The starting design is a 116-residue nanobody aimed at a pyridoxamine 5'-phosphate oxidase family protein from Mycobacterium ostraviense. Nothing here is measured in a lab: structures and outcomes alike come from computation.

Target: MLSGSTALLAYNGHDGLPRVVPVGFYWTGDRIVVSTAPTSPKAHALSRRPQVALTIDTGSAPEEAKALLVRGLATLQTVDGVTDEYLAAARRSMDEPQLAEFEHNVRSTYKQMVRISIEPGAGRGFMTLAPAGYRCSSRT

Starting nanobody: QVQLVESGGGLVRTGGSLRLSCAASGSIFSIYQTKWYRQAPGLQREWIATIPLFMMSPYASSVEGRFTGSRENEETVYLYLNNLEPEDTAVYYCEVSRNGGKRKYWGQGTQVTVSS

Computed backbone of the complex, before any changes:
Amino acid sequence: MLSGSTALLAYNGHDGLPRVVPVGFYWTGDRIVVSTAPTSPKAHALSRRPQVALTIDTGSAPEEAKALLVRGLATLQTVDGVTDEYLAAARRSMDEPQLAEFEHNVRSTYKQMVRISIEPGAGRGFMTLAPAGYRCSSRT
Amino acid sequence: QVQLVESGGGLVRTGGSLRLSCAASGSIFSIYQTKWYRQAPGLQREWIATIPLFMMSPYASSVEGRFTGSRENEETVYLYLNNLEPEDTAVYYCEVSRNGGKRKYWGQGTQVTVSS
Repeated sequence: MLSGSTALLAYNGHDGLPRVVPVGFYWTGDRIVVSTAPTSPKAHALSRRPQVALTIDTGSAPEEAKALLVRGLATLQTVDGVTDEYLAAARRSMDEPQLAEFEHNVRSTYKQMVRISIEPGAGRGFMTLAPAGYRCSSRT
Repeated sequence: QVQLVESGGGLVRTGGSLRLSCAASGSIFSIYQTKWYRQAPGLQREWIATIPLFMMSPYASSVEGRFTGSRENEETVYLYLNNLEPEDTAVYYCEVSRNGGKRKYWGQGTQVTVSS
């Protein structure tokens, strides 16, 4: 299954042009959550143009490599303090006591976050596994 | 073992800017946390920022809003220092840790001097 907590997020910028950025994320069981700063360009852009695509690599041998492909609409919510999903994502990469110190410092730095939620199947979205794109159909 | 090299320090006037770099052998930044510390003469080493992978970074209140950490690849982490004040004069260190902080690596530091 997925071993990492990062994805490549594609969205349309404030100027209407495409952007692709690496993001940390957390899978809640039914949606992908990306937490960002209220001043983030992606938060501003997605509030107006909510269409997104994501890729998450599964990591494997080349013939078995797969990517989780997700398309959907972003829903934004401003949250006071730190989102639970931000901390859940951080917990994958650190243990106590480092996690407790990290949480204290994040809460001291950010008084608000924007939760970007992506439900893969909502609207015209989907989520599927596909080859990682290196195996094109040049063969017969 | 791991070799870390901080660079980018120097002498600047109050209000100036610098970019510090933490370069490492191998791809250690893709897996583990990087932290920035500084130590002014006669003071204890002070934590100033933690740079998690592709997530928002926490900062010490003394530098919040003026300093920004970033990653550009798996081999280098940056710290942008803006609106520098004489109180920011210190040797700046990056620290990389793995296994929940059980192994920590430090560079030799880079000197930042802010003149009035």

Numbering is sequential along each chain, with no antibody scheme. The nanobody sits mainly on its CDR2. Its Phe54 lies against the target's Pro22–Gly24 strand region, Met55 against the helix bearing Tyr86, and Met56 among Thr36, Ala37, Tyr86, Tyr110 and Met113. Binder Thr50, Pro52 and Pro58 gather around target Phe102. Each variant is built on the best design so far, called the parent.

## Variant 1

The model suggests that M55L + P58Q leaves affinity far lower than before. In the parent, Met55 lies on the target's Tyr86, Ala89 and Ala90, and Pro58 on its Phe102, Asn105 and Val106. The variant finds no reliable pose. Branching at 55 or a polar, less rigid residue at 58 could disturb this largely nonpolar fit.

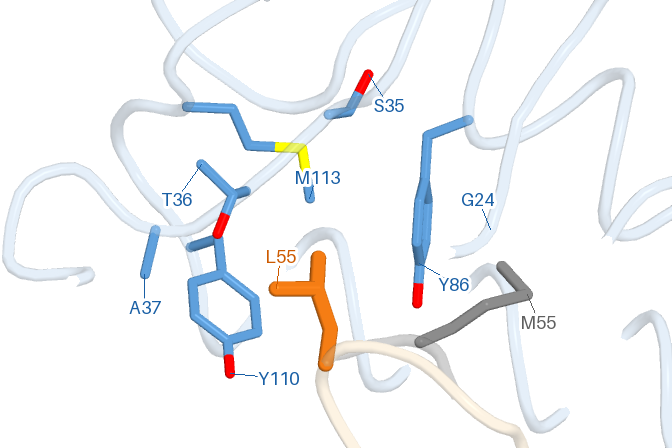
M55L near target Tyr86 and Tyr110, with the old side chain gray, the new one orange and target residues blue. These views use one predicted model apiece and draw its polar contacts as dashes; the text goes by what most predictions agree on, which may be fewer bonds.

## Variant 2

Our model estimates that F54Q + M55I greatly diminishes binding. Glutamine removes the ring resting on target Thr6, Pro22 and Val23, while isoleucine branches close to the backbone where methionine is slender. No dependable pose remains to show which matters more.

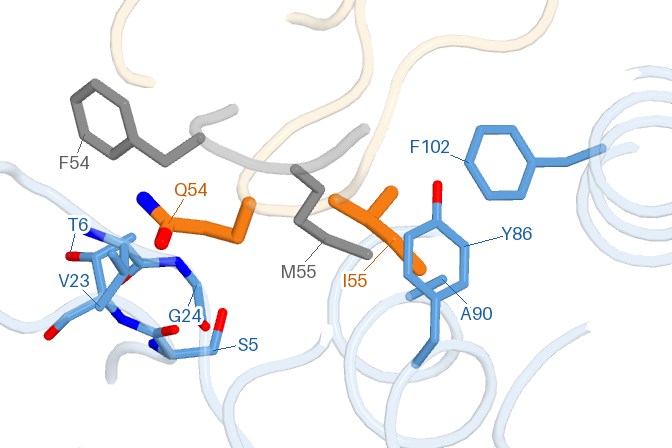
F54Q + M55I overlaid on the parent's pose, near target Thr6, Val23 and Tyr86.

## Variant 3

F54H + M56L is predicted to enhance affinity and becomes the parent. His54 keeps phenylalanine's packing and its backbone hydrogen bond to target Gly24. Leu56 keeps all of methionine's partners, perhaps with less flexibility to give up. Elsewhere, binder Lys102 gains a salt bridge to target Asp95, and Leu53 loosens from target Thr6. Neither mutation can be credited alone.

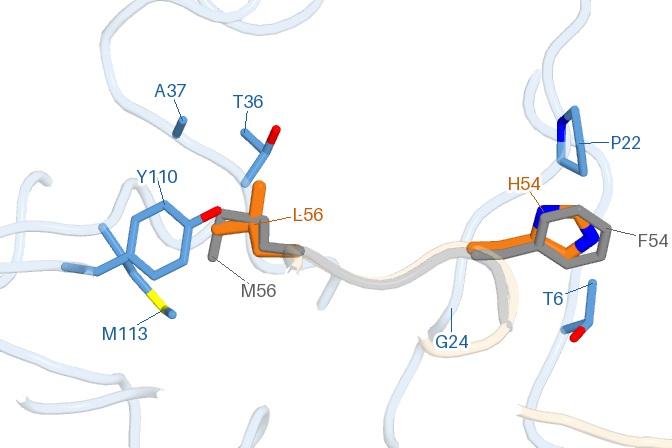
F54H + M56L among target Pro22, Gly24, Tyr110 and Met113.

## Variant 4

With Y59R + K102R, the computed outcome for binding is a steep decline. The parent's Tyr59 bonds to target Thr109 through its backbone, and Lys102 pairs with target Asp95. Arginine could in principle do both jobs, so these contacts do not explain why the model cannot place the variant.

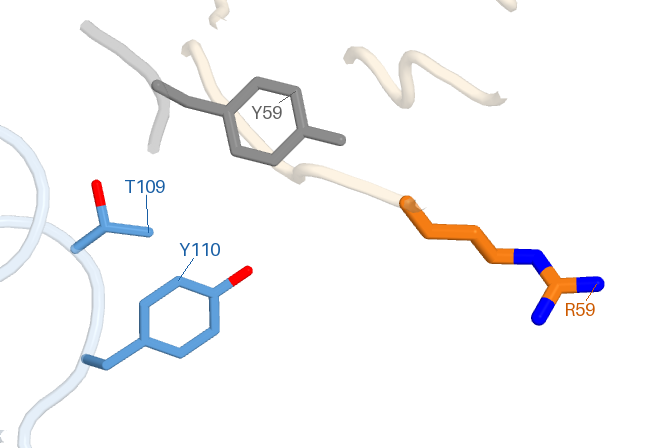
Y59R overlaid on the parent's pose, beside target Thr109 and Tyr110.

## Variant 5

Against the parent, Y32N + L56G ranks far lower for predicted binding. Glycine gives up all of Leu56's packing and bonds through its backbone to target Tyr110 instead of Tyr86. The nanobody docks differently: Asn32 in CDR1 lands on target Thr6, Pro22 and Val23, whereas Tyr32 only grazes Ser5. The vacated pocket plausibly drives the move.

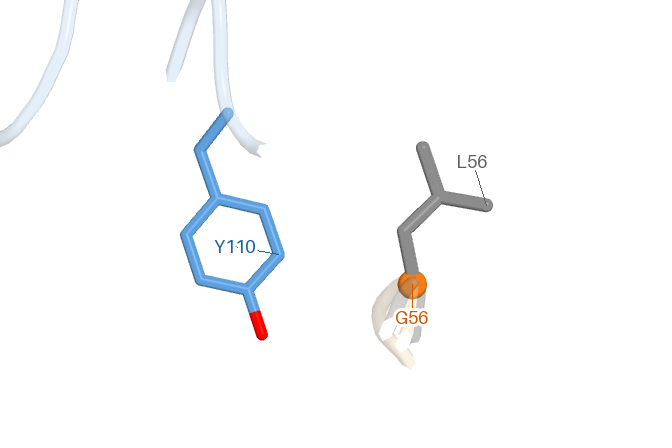
L56G beside target Tyr110, with the old binder overlaid on the new pose.

## Variant 6

The model suggests that M55H + K102L leaves affinity much lower, with no trustworthy pose. Histidine puts a polar ring where Met55 meets target Tyr86 and Ala89, and leucine cannot form Lys102's salt bridge to target Asp95. Either loss could contribute.

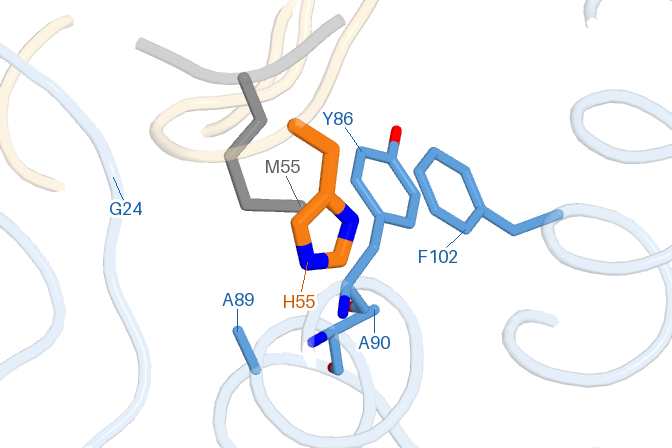
M55H overlaid on the parent's pose, near target Tyr86, Ala89 and Ala90.

## Variant 7

Our model estimates that L56N + G100S sharply diminishes binding. The pose changes, and Asn56 makes only a backbone bond to target Tyr110. Ser100 in CDR3 loses glycine's backbone bond to target Ser93 and merely brushes the target's N-terminus. Asparagine is nearly leucine's size, which hints that this pocket needs nonpolar character as well as bulk.

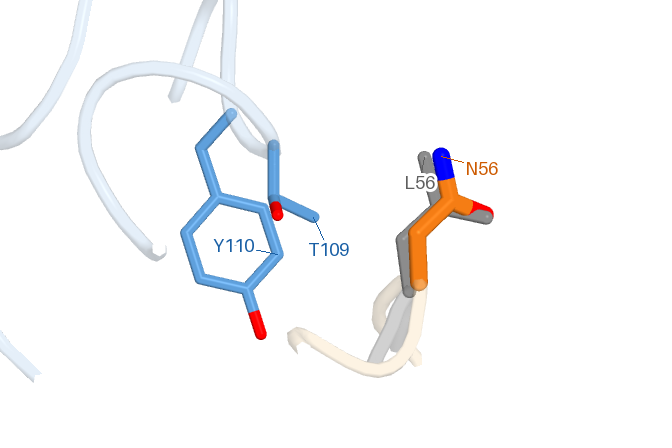
L56N near target Thr109 and Tyr110, with the old binder overlaid on the new pose.

## Variant 8

Y59L + G100E is predicted to reduce affinity. Leu59 keeps the backbone bond to target Thr109, but Glu100 only rests against target Ser93 where glycine forms a hydrogen bond. The pose shifts and binder Lys102 loses its salt bridge. A new negative charge near target Asp95 may be unwelcome.

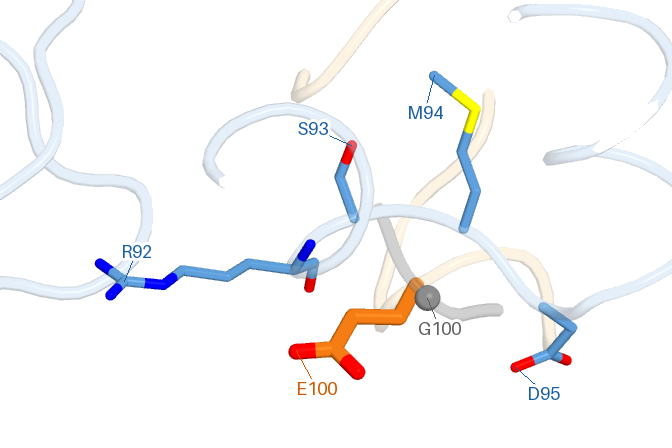
G100E beside target Arg92, Ser93, Met94 and Asp95.

## Variant 9

With L53R + N99R, the computed outcome is an improvement, and both mutations carry forward. Leu53 and Asn99 hardly reach the target. Arg53 now hydrogen-bonds to target Thr6, while Arg99 bonds to the backbone of target Arg92 and lies against Ser93. Long hydrogen-bond donors seem to suit these polar edges.

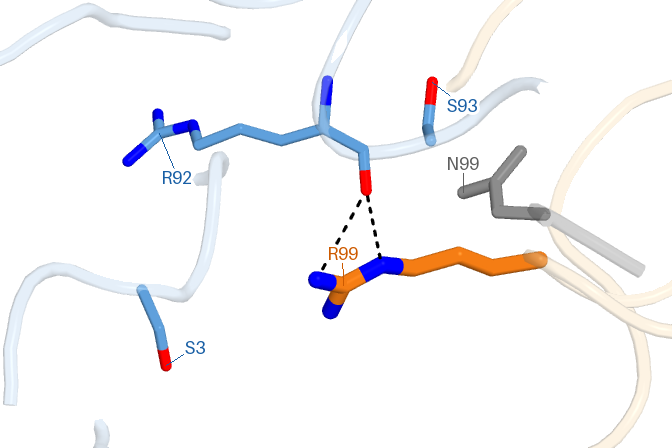
N99R near target Ser3, Arg92 and Ser93.

## Variant 10

Against the parent, M55R + R99Y ranks far lower for predicted binding and yields no credible pose. Arg55 brings charge to the nonpolar contact with target Tyr86 and Ala89. Tyrosine probably cannot reproduce Arg99's bond to the target's Arg92 backbone.

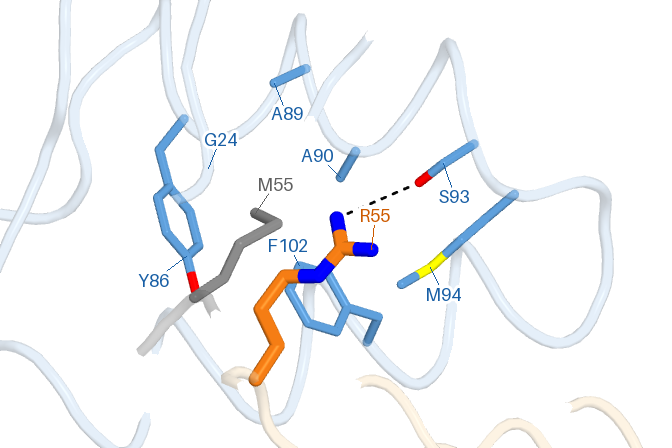
M55R among target Tyr86, Ala89, Ala90 and Phe102.

## Variant 11

The model suggests that R53K + L56G leaves affinity far lower, without a reliable pose. Lysine keeps the charge but may miss Arg53's bond to target Thr6. Glycine again empties the pocket by target Tyr110 and Met113, making it the likelier cause.

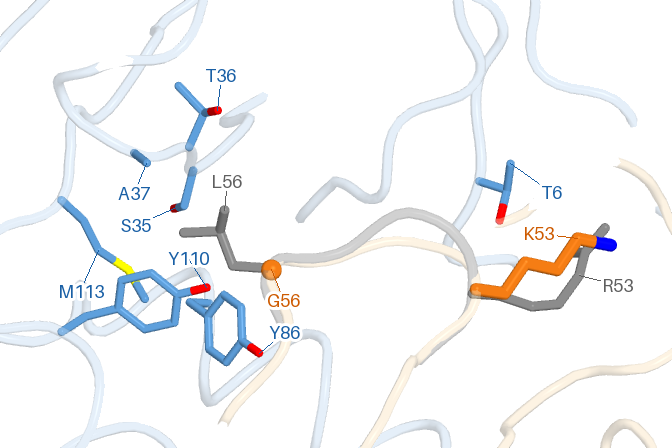
R53K + L56G overlaid on the parent's pose, near target Thr6, Tyr110 and Met113.

## Variant 12

Our model estimates that H54Y + L56V diminishes binding. Tyr54 retains histidine's contacts, but the shorter Val56 no longer reaches target Ala37 or Met113, and binder Met55 slips off target Ala89. Binder Tyr32 gains target Met94, and binder Lys35 pairs with target Glu101, apparently too little to offset a partly filled pocket.

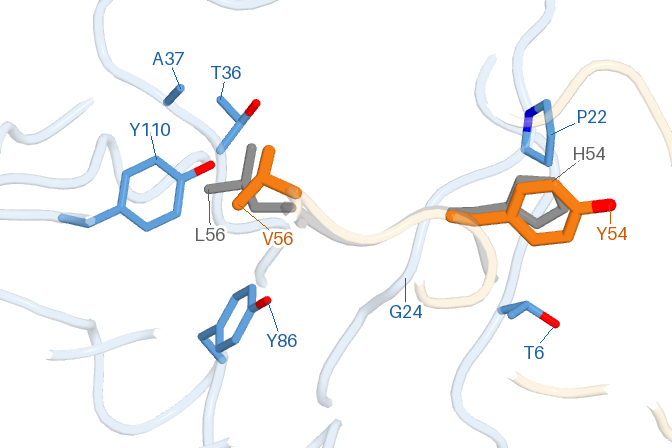
H54Y + L56V among target Pro22, Thr36, Ala37 and Tyr110.

## Variant 13

T50L + M55W is predicted to reduce affinity severely, and no convincing pose emerges. Both mutations enlarge residues already in contact: Thr50 with target Phe102, and Met55 with target Tyr86 and Ala89. Crowding is a reasonable guess.

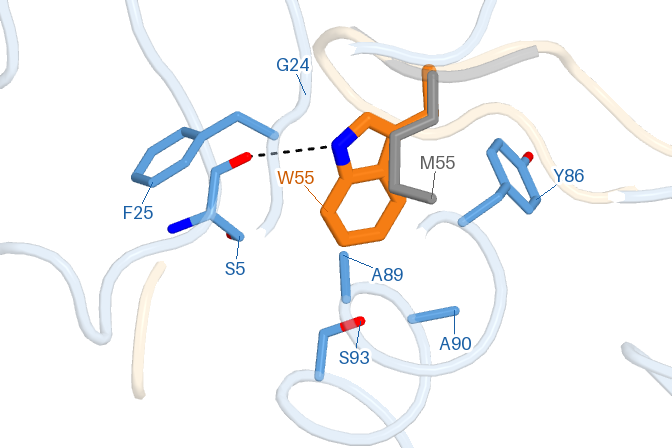
M55W near target Phe25, Tyr86, Ala89 and Ala90.

## Variant 14

With P58D + R99S, the computed outcome is a large decline, with no settled pose. Aspartate places a charge where Pro58 meets target Phe102, Asn105 and Val106. Serine is probably too short to replace Arg99's bond to the target backbone.

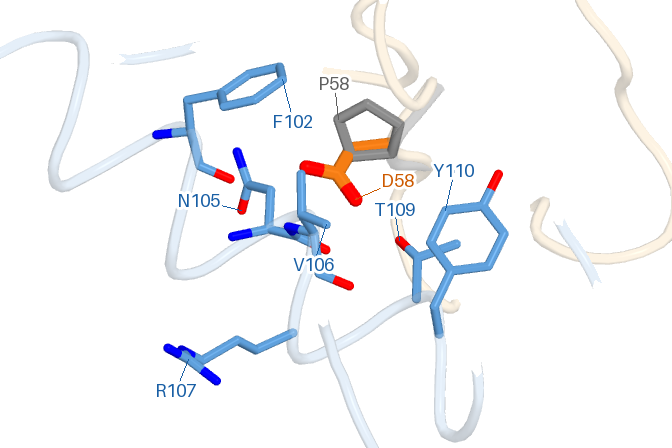
P58D overlaid on the parent's pose, near target Phe102, Asn105 and Val106.

## Variant 15

Against the parent, F29I + Q33P ranks higher for predicted binding and replaces it. Gln33 only skims target Met94, whereas Pro33 nestles against both Ser93 and Met94, possibly stiffening CDR1 too. Binder Lys35 gains a salt bridge to target Glu101, and binder Gly100 a backbone bond to target Asp95. Neither residue at 29 makes steady contact, though an indirect effect remains possible.

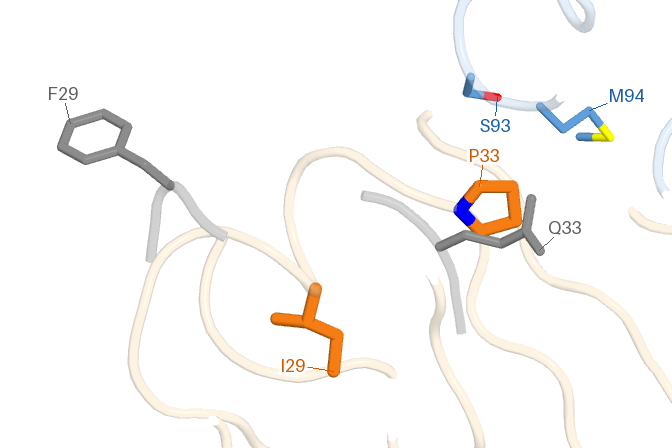
F29I + Q33P, with target Ser93 and Met94.

## Variant 16

The model suggests that L56I + Y59E leaves affinity far lower, with no dependable pose. Isoleucine matches leucine's size but, like valine, branches near the backbone and may fit the pocket poorly. Glutamate adds charge where Tyr59 bonds to target Thr109. The two effects cannot be separated.

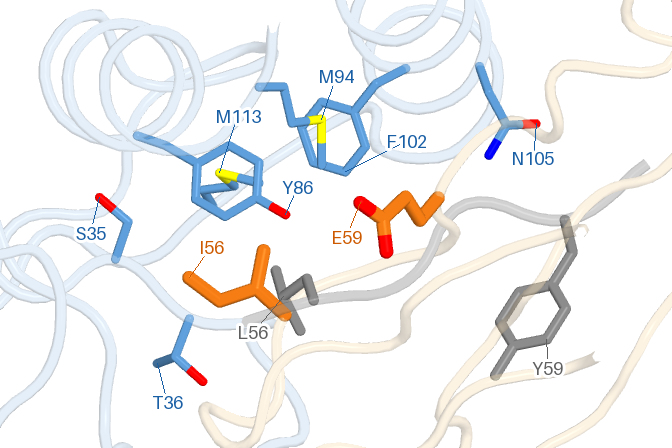
L56I + Y59E, with target Thr36, Tyr86, Phe102 and Met113.

## The resulting design

The best design is variant 15, carrying F29I + Q33P + L53R + F54H + M56L + N99R. Its predicted binding is far better than the start's, with a confidently modelled interface.

Final nanobody: QVQLVESGGGLVRTGGSLRLSCAASGSIISIYPTKWYRQAPGLQREWIATIPRHMLSPYASSVEGRFTGSRENEETVYLYLNNLEPEDTAVYYCEVSRRGGKRKYWGQGTQVTVSS

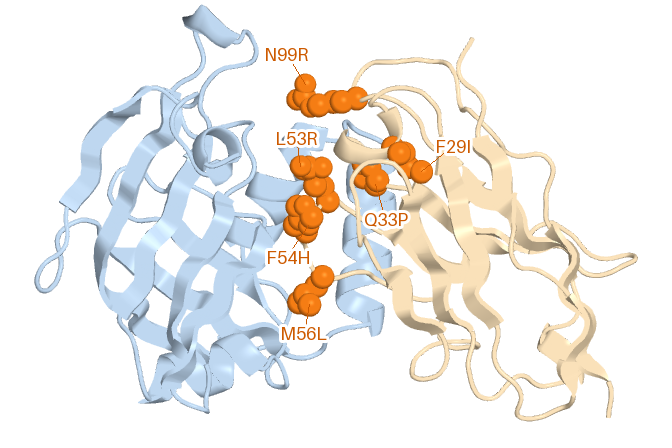
The whole final complex, with the target pale blue, the binder pale orange and side chains that differ from the start as orange spheres.

## What the target wants

The predictions favor a conserved CDR2 core. Binder position 54 suits a ring against target Pro22 and Val23, and 55 a slender methionine against Tyr86 and Ala89. Position 56 suits leucine or methionine, reaching target Ala37 and Met113. Binder Thr50, Pro52 and Pro58 cover target Phe102, with Tyr59 anchored at Thr109.

Around that core, the predictions favor Arg53 toward target Thr6, and Pro33, Arg99 and Gly100 along target Arg91–Asp95, where Arg99 ends up forming a salt bridge with Asp95. Binder Lys35 complements target Glu101.

They disfavor replacing Met55, Pro58, Tyr59 or Gly100, and putting small, polar or beta-branched residues at 56. Because every mutation comes paired with another, these preferences are inferences rather than isolated effects.